The site on GD24071, a fly protein, asks a binder to cover greasy side chains while accommodating the charges of both signs scattered among them. The binder was an antibody Fv.

Target, possibly one domain of the protein: MQNASQNYFQRLKRRMTRLFVTTRWDDTIKRLMGTIERLGGYTCKFGDDGVVTVSTVDRNKLRLVFKAHIIEMDGKILVDCRLSKGCGLEFKRRFIKIKNALEDIVLKGPTTWPIAIATNSVP

Starting Fv: VH: QVQLQQSGSELVRPGASVKLSCKASGYTFTSHFMHWVKQRPGQGLEWIGTILPGRGFTYYDEKFKNKATLTVDTSSSTAFMQLSSLTSEDSAVYFCTRLVYTSDGKQYFDYWGQGTLVTVSA VL: QAVVTQESALTTSPGETVTLTCRSSTGAVADRHFVNWVQEKPDHFFTGLIGDTNYRVPGVPARFSGSLIGHKAALTITGAQTEDESVYFCALMRGFDIVFGGGTKLTVL

Here is the predicted structure of the unmutated complex.
């Protein structure tokens, strides 16, 4: 479990598309899907596995699929978005738009994601 | 053999409440969405809402948010819908139905209960 | 306030191909609507036929197929049989909301 050095690079990449939020688990799901619907151009569903699956077609007419896992951690709710198919840069662009539209529920700490990555030594 | 067995017909007065049941068998009750649907003659089908029993997730159509309450009893594999403040507009047949979500993201209704007739009469 | 519209009634004959349609008041029907088709037989005997536009529910006869045609969803019965005389509902999904059509009564003579 704690031998993260082998997967350190992969774990850091995934952390760039994570949000802690102030809303309860069920409200977070409803808010996320409502936001994605309002942004438009997405196919979005919430499965019985508790995963929100989002798909679209990127600027290059290629399929883009990512999954949001809504995880309860230490009294907080984590939205962990992971690319399933498609271009990583296009995924990150879409994630940023979604994060900005959810800004009112995002937990704002002393360390933002870019700062946390820049200041984090090897754990 | 998946089965959804609904409770019997209800004759109720305006202003009262009623609680309908849907007993599931033949599958893992906690792992599938259960949906509720209203059918009035000439009105087609109206979706009421859904519940995911394992997590207690509920979502309602806007028209039913203040009318219907979905609950479950996981020990008996039974879903419930309570209808409150009944009026003649609530007279209908009510169905429970299972939505299946495959591993590759397909979703479909498959099994439906036999329906419960609710008649609201002064 | 999406309204989902279907033909109220259609008539066909055994062996014929018939297509039922499903349209939305808010725009073209697309894959993002995860169209479902459901069959109702007397008395209130419902079964699922199609999900996700064209995915046949396990156990449904191969003569039933789903598609998108133009701006509408379509249910096609290739080689209709007398037991296909039923009411057919489509459903469109939007976010968590599901909107059913009014139903098409299919008569097989």
């Amino acid at each position: 479990m704690q031998n993260a050095s082998q997967n350190y690079f992969q774990r850091l990449k995934r952390r760039m598309t994570r949000l802690f939020v102030t809303t309860r688990w069920d409200d977070t799901i409803k808010r996320l899907m409502g936001t994605i619907e309002r942004l438009g151009g997405y196919t979005c569903k919430f499965g019985d596995d508790g995963v929100v699956t989002v798909s679209t077609v990127d600027r290059n007419k290629l399929r883009l699929v990512f999954k949001a896992h809504i995880i309860e951690m230490d009294g907080k709710i984590l939205v962990d978005c992971r690319l399933s198919k498609g271009c990583g840069l296009e995924f990150k662009r879409r994630f940023i738009k979604i994060k900005n539209a959810l800004e009112d529920i995002v937990l704002k700490g002393p360390t933002t994601w870019p700062i946390a990555i820049a200041t984090n030594s090897v754990p | 053999q998946v089965q959804l067995q609904q409770s019997g017909s209800e004759l109720v007065r305006p202003g009262a409440s009623v609680k309908l049941s849907c007993k599931a068998s033949g599958y893992t009750f906690t792992s599938h969405f259960m949906h509720w649907v209203k059918q009035r003659p000439g009105q087609g089908l109206e979706w009421i809402g859904t519940i995911l029993p394992g997590r207690g997730f509920t979502y309602y159509d806007e028209k039913f948010k203040n009318k219907a309450t979905l609950t479950v009893d996981t020990s008996s594999s039974t879903a419930f819908m309570q209808l409150s403040s009944l009026t003649s507009e609530d007279s209908a047949v009510y169905f429970c139905t299972r939505l299946v979500y495959t591993s590759d993201g397909k979703q479909y209704f498959d099994y439906w209960g036999q329906g419960t007739l609710v008649t609201v009469s002064a | 306030q999406a309204v989902v519209t279907q033909e109220s009634a259609l008539t066909t004959s055994p062996g014929e191909t018939v297509t039922l349609t499903c349209r939305s008041s808010t725009g073209a029907v697309a894959d993002r609507h995860f169209v479902n088709w459901v069959q109702e037989k007397p008395d209130h005997f419902f079964t699922g036929l199609i999900g996700d536009t064209n995915y046949r529910v396990p156990g449904v006869p191969a003569r039933f197929s789903g598609s998108l045609i133009g701006h509408k969803a379509a249910l096609t019965i290739t080689g209709a049989q007398t037991e296909d005389e039923s009411v057919y509902f489509c459903a469109l999904m939007r976010g968590f909301d599901i909107v059913f059509g009014g139903g098409t009564k299919l008569t097989v003579l």

Target helices supplied W25, I29, K30, M33 and E37, beside a strand carrying K45, F46, G47 and D48, followed by D49 in a loop. Heavy- and light-chain residues are prefixed H: and L:, numbered sequentially along each chain; target residues have no prefix. Every structure and outcome here was computed rather than measured.

## Candidate 1

Introducing H:G54R and L:H33Y raised the predicted affinity. H:G54 had made no steady contact, whereas the arginine hydrogen-bonded to the backbone of D48, and neighbouring H:R55 gained a salt bridge to E72. L:33 had no lasting contact as either residue. The arginine was the likelier contributor, though not tested alone, and both mutations entered the current lead.

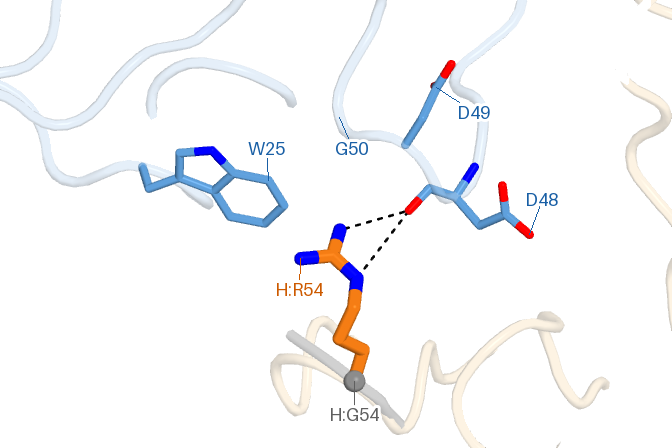
H:G54R near W25, D48, D49 and G50, with the old side chain gray, the new one orange and target residues blue. Each close-up shows one of several predicted models, with close polar atoms joined by dashes; only those that persist from model to model count as bonds in the text.

## Candidate 2

With H:L52R and L:Y33H, the predicted affinity fell. H:L52 had rested against D48; the arginine instead hydrogen-bonded to the G47 backbone, while H:R54 gave up its D48 bond and lay against D49. L:33 still made no steady contact. This exchange of hydrogen bonds did not clearly explain the loss, and the current lead stood.

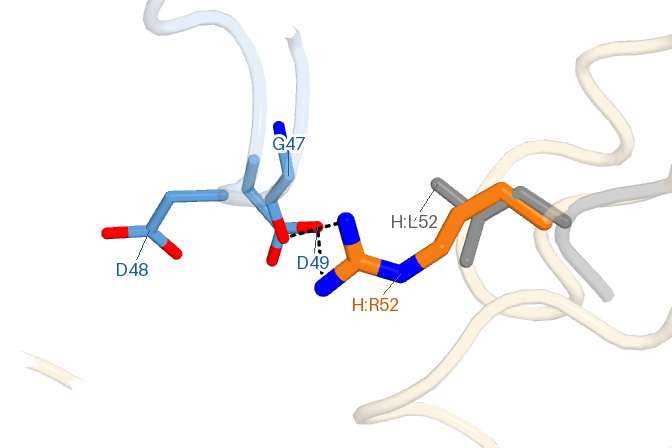
H:L52R near G47, D48 and D49.

## Candidate 3

Upon H:S31A and H:R55V, the complex was predicted to form far less readily. H:31 only grazed D48 before and after. Valine at H:55 kept the contact with W25 but lost the E72 salt bridge, suggesting that arginine's charge or reach mattered. Neither mutation was kept.

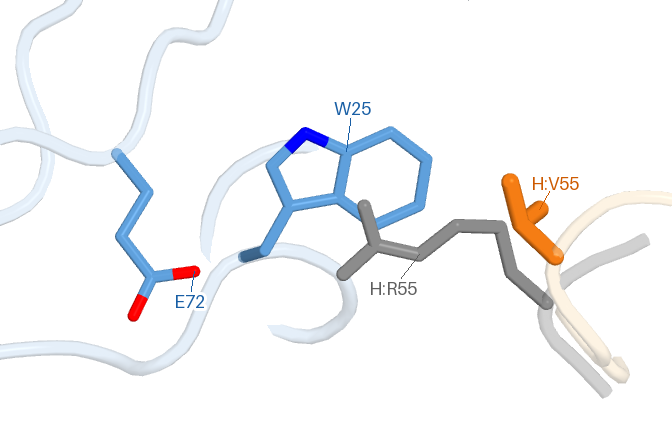
H:R55V with W25 and E72.

## Candidate 4

For the H:L52I and L:F96Y variant, predicted affinity declined sharply, and the pair was dropped. H:L52 had touched D48, and L:F96 had nestled against I29, M33 and F46. The variant could not be placed reliably, so I could only suspect the cost of a hydroxyl in that hydrophobic patch, or of branching at H:52.

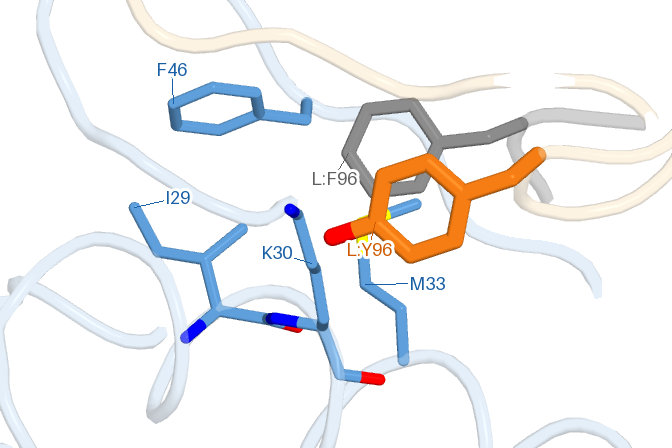
L:F96Y laid onto the earlier design's pose, with I29, K30, M33 and F46.

## Candidate 5

Introducing L:Y33H and L:F96L left the predicted affinity about the same. Leucine at L:96 retained M33 and F46 and exchanged I29 for K30, while L:33 stayed out of steady contact. An aromatic ring appeared dispensable on this patch, but the current lead was unchanged.

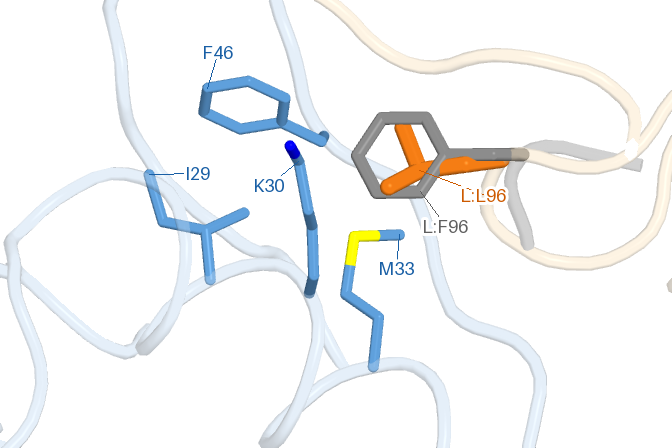
L:F96L among I29, K30, M33 and F46.

## Candidate 6

With H:L52R and L:F96L together, predicted binding went up. H:R52 again replaced leucine's D48 contact with a hydrogen bond to the G47 backbone. L:L96 held M33 and F46 without I29, H:R55 reached D49, and H:R54 lost its D48 bond.

Neither mutation had helped when paired with L:Y33H. Perhaps they complemented each other, or tyrosine at L:33 helped indirectly; the contacts did not settle it. Both joined the current lead.

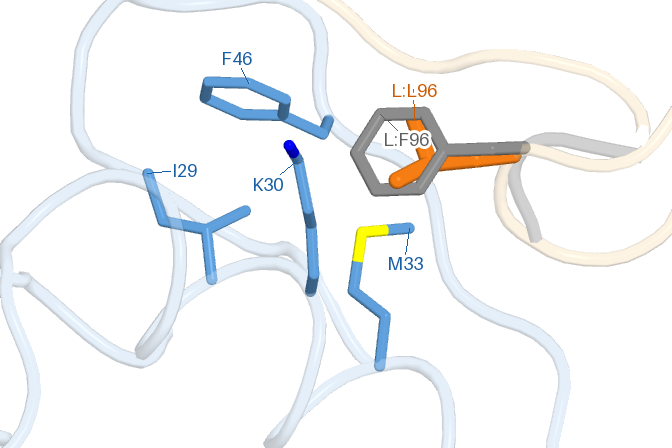
L:F96L beside I29, K30, M33 and F46.

## Candidate 7

With H:Y101R and L:G95L, the predicted affinity fell steeply, and no dependable binding geometry emerged. H:Y101 had lain across K45 and G47, while L:G95 had skimmed M33, E37 and C44. Arginine might have been repelled by K45, or leucine might have lacked room where glycine fitted. Both were discarded.

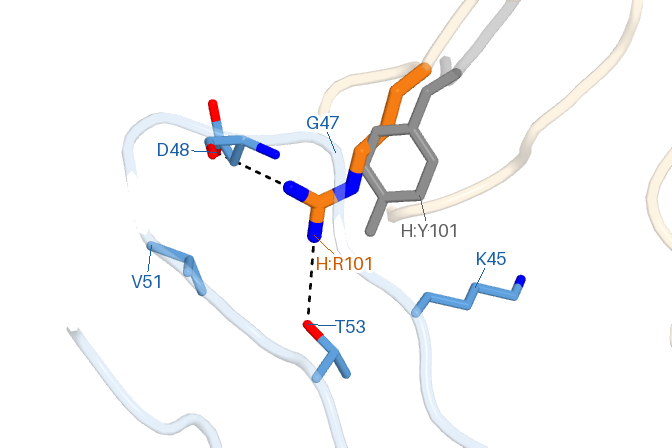
H:Y101R near K45, G47, D48, V51 and T53.

## Candidate 8

Upon H:F57M and H:Y59Q, the modelled complex formed much less readily. H:F57 had spanned W25, D26, I29, K30 and F46; methionine kept all but W25. Glutamine replaced tyrosine's packing against K30 with a hydrogen bond. Flat, rigid rings probably covered this helix better than flexible chains, although the two effects were not separated. The current lead stayed.

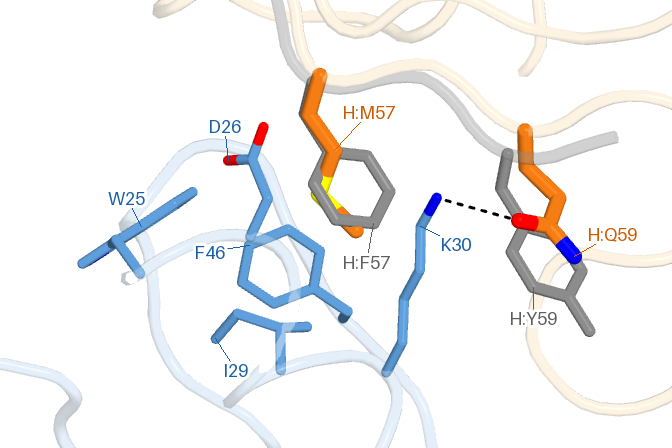
H:F57M and H:Y59Q with W25, D26, I29, K30 and F46.

## Candidate 9

For the L:G95Y and L:L96I variant, predicted affinity declined greatly, and the pair was set aside. Glycine had sat close to M33, E37 and C44, and leucine against M33 and F46, but the variant found no convincing placement. Crowding at L:95 was again plausible, as was a poor fit for the β-branched isoleucine.

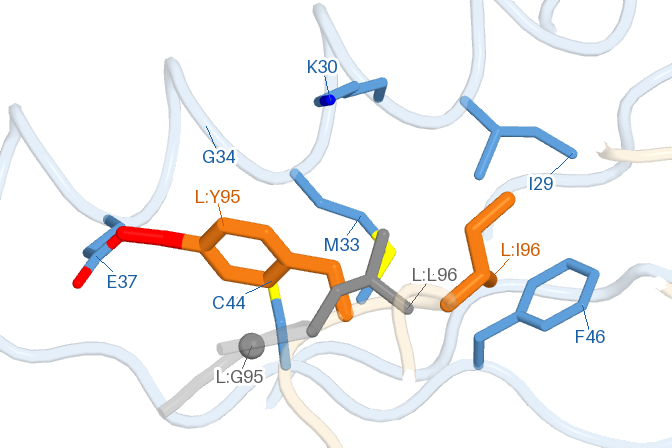
L:G95Y and L:L96I near I29, K30, M33, G34, E37, C44 and F46.

## Candidate 10

Introducing H:Y59N and H:Y101R lowered the predicted affinity substantially. Asparagine only brushed K30, which tyrosine had covered, and H:R101 kept G47 but left K45. A new salt bridge from H:R54 to D49 did not compensate. Reduced cover on K30 or positive charge near K45 could have been responsible, and neither mutation was retained.

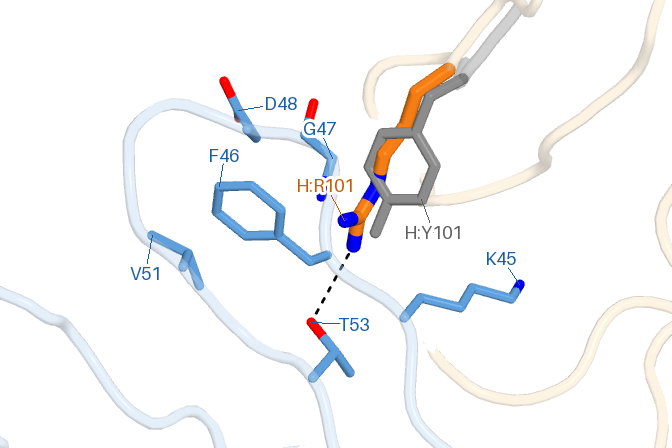
H:Y101R with K45, F46, G47, D48, V51 and T53.

## Candidate 11

With H:T58S and L:R94Q, predicted binding went down. Serine preserved the hydrogen bond from the H:58 backbone to K30. Glutamine still touched E37 but lost arginine's salt bridge and its hydrogen bond to that residue's backbone, the likelier cost. The current lead held.

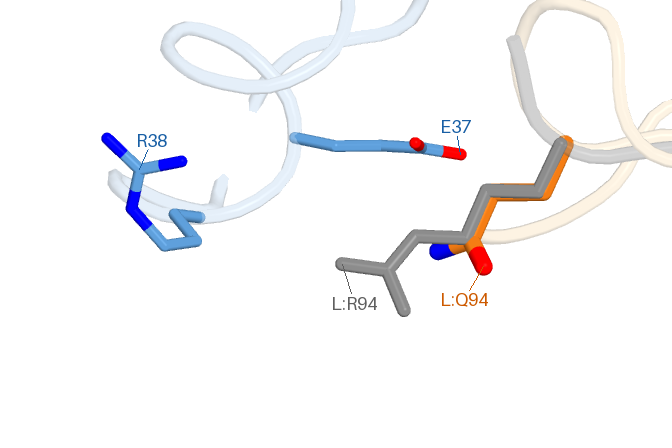
L:R94Q beside E37 and R38.

## Candidate 12

With H:Y59E and L:R94H, the computed affinity fell, so neither was carried forward. Glutamate made only glancing contact with K30 and M33, despite its complementary charge. Histidine lay against I36, E37, T43 and C44 and hydrogen-bonded to the E37 and Y42 backbones, yet the E37 salt bridge disappeared. H:F57 also lost W25, and L:L96 lost M33. The new contacts apparently did not repay these losses.

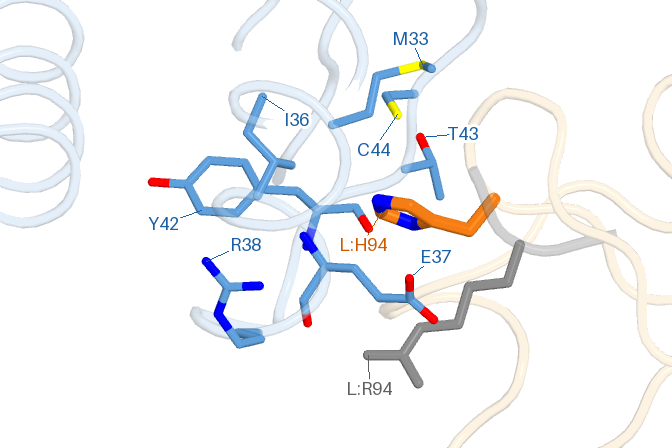
L:R94H among M33, I36, E37, R38, Y42, T43 and C44.

## Candidate 13

Upon H:R55E and L:G95R, the complex was predicted to form far less readily, and its arrangement was uncertain. H:R55 had touched W25 and D49, so glutamate would have brought like charges together. Arginine at L:95 might have paired with E37, but probably lacked space in glycine's place. Both were dropped.

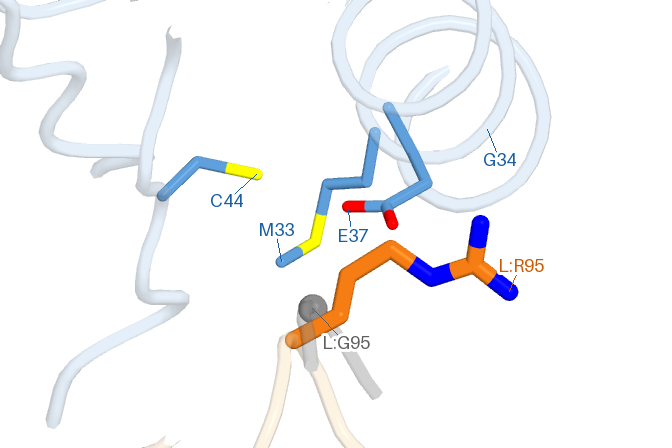
L:G95R near M33, G34, E37 and C44.

## Candidate 14

For the H:F33P and H:Y101T variant, predicted affinity improved. Proline gave up phenylalanine's contact with F46, and threonine kept G47 while releasing K45. Meanwhile H:R52 settled against F46 and hydrogen-bonded to its backbone, and H:R54 formed a salt bridge with D49. Removing the rings may have let these arginines seat better, though neither mutation was isolated. Both entered the current lead.

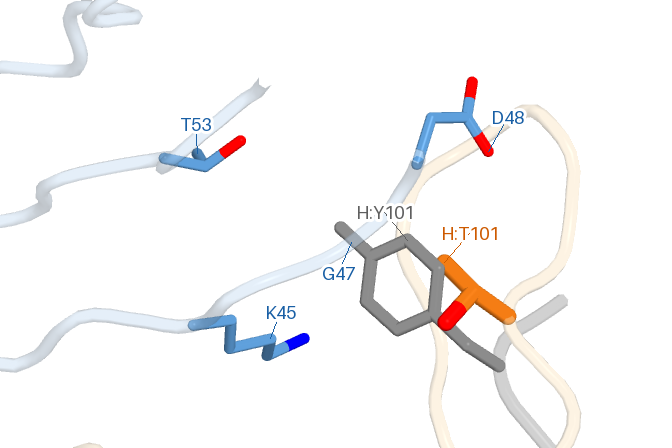
H:Y101T near K45, G47, D48 and T53.

## Candidate 15

Introducing H:R52Y and H:T58Y lowered the predicted affinity markedly. Tyrosine at H:52 touched F46 and D48 but lost arginine's bonds to the F46 and G47 backbones and its salt bridge with D49. H:Y58 lost the backbone hydrogen bond to K30, and H:R54 also let go of D49. Dismantling this polar network probably explained the decline, and neither mutation was kept.

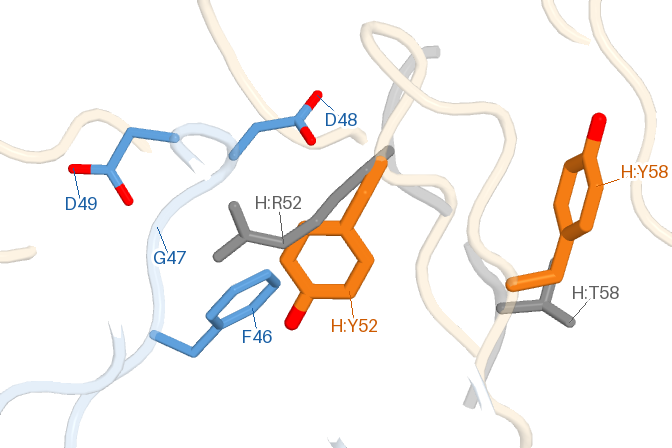
H:R52Y and H:T58Y with F46, G47, D48 and D49.

## What the predictions favored

Candidate 14 was best overall, with a confidently modelled interface and far better predicted binding than the start. It carried H:F33P, H:L52R, H:G54R, H:Y101T, L:H33Y and L:F96L.

Final Fv: VH: QVQLQQSGSELVRPGASVKLSCKASGYTFTSHPMHWVKQRPGQGLEWIGTIRPRRGFTYYDEKFKNKATLTVDTSSSTAFMQLSSLTSEDSAVYFCTRLVTTSDGKQYFDYWGQGTLVTVSA VL: QAVVTQESALTTSPGETVTLTCRSSTGAVADRYFVNWVQEKPDHFFTGLIGDTNYRVPGVPARFSGSLIGHKAALTITGAQTEDESVYFCALMRGLDIVFGGGTKLTVL

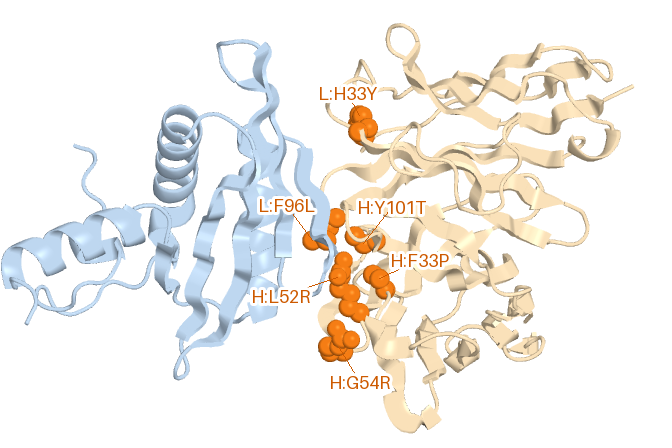
The final complex, with the target pale blue, the binder pale orange and side chains differing from the start as orange spheres.

Because mutations came in pairs, the preferences at single positions remained inferences. The predictions favored aromatic cover on the helix, from H:F57 across W25, I29 and K30 and from H:Y59 on K30, with leucine at L:96 against M33 and F46. Around these they favored arginines: H:R52 on the F46 and G47 backbones, H:R52 and H:R54 at D49, H:R55 beside W25, and L:R94 at E37. K45 was held by L:D52, L:F34, H:Q107 and the H:G105 backbone, none of them varied, and K30 also by the H:T58 backbone.

Smaller residues at H:33 and H:101 were favored together. The changes to avoid, by these predictions, were bulk in place of L:G95, arginine at H:101, tyrosine or isoleucine at L:96, and giving up the rings at H:57 and H:59 or the arginines at H:52, H:55 and L:94.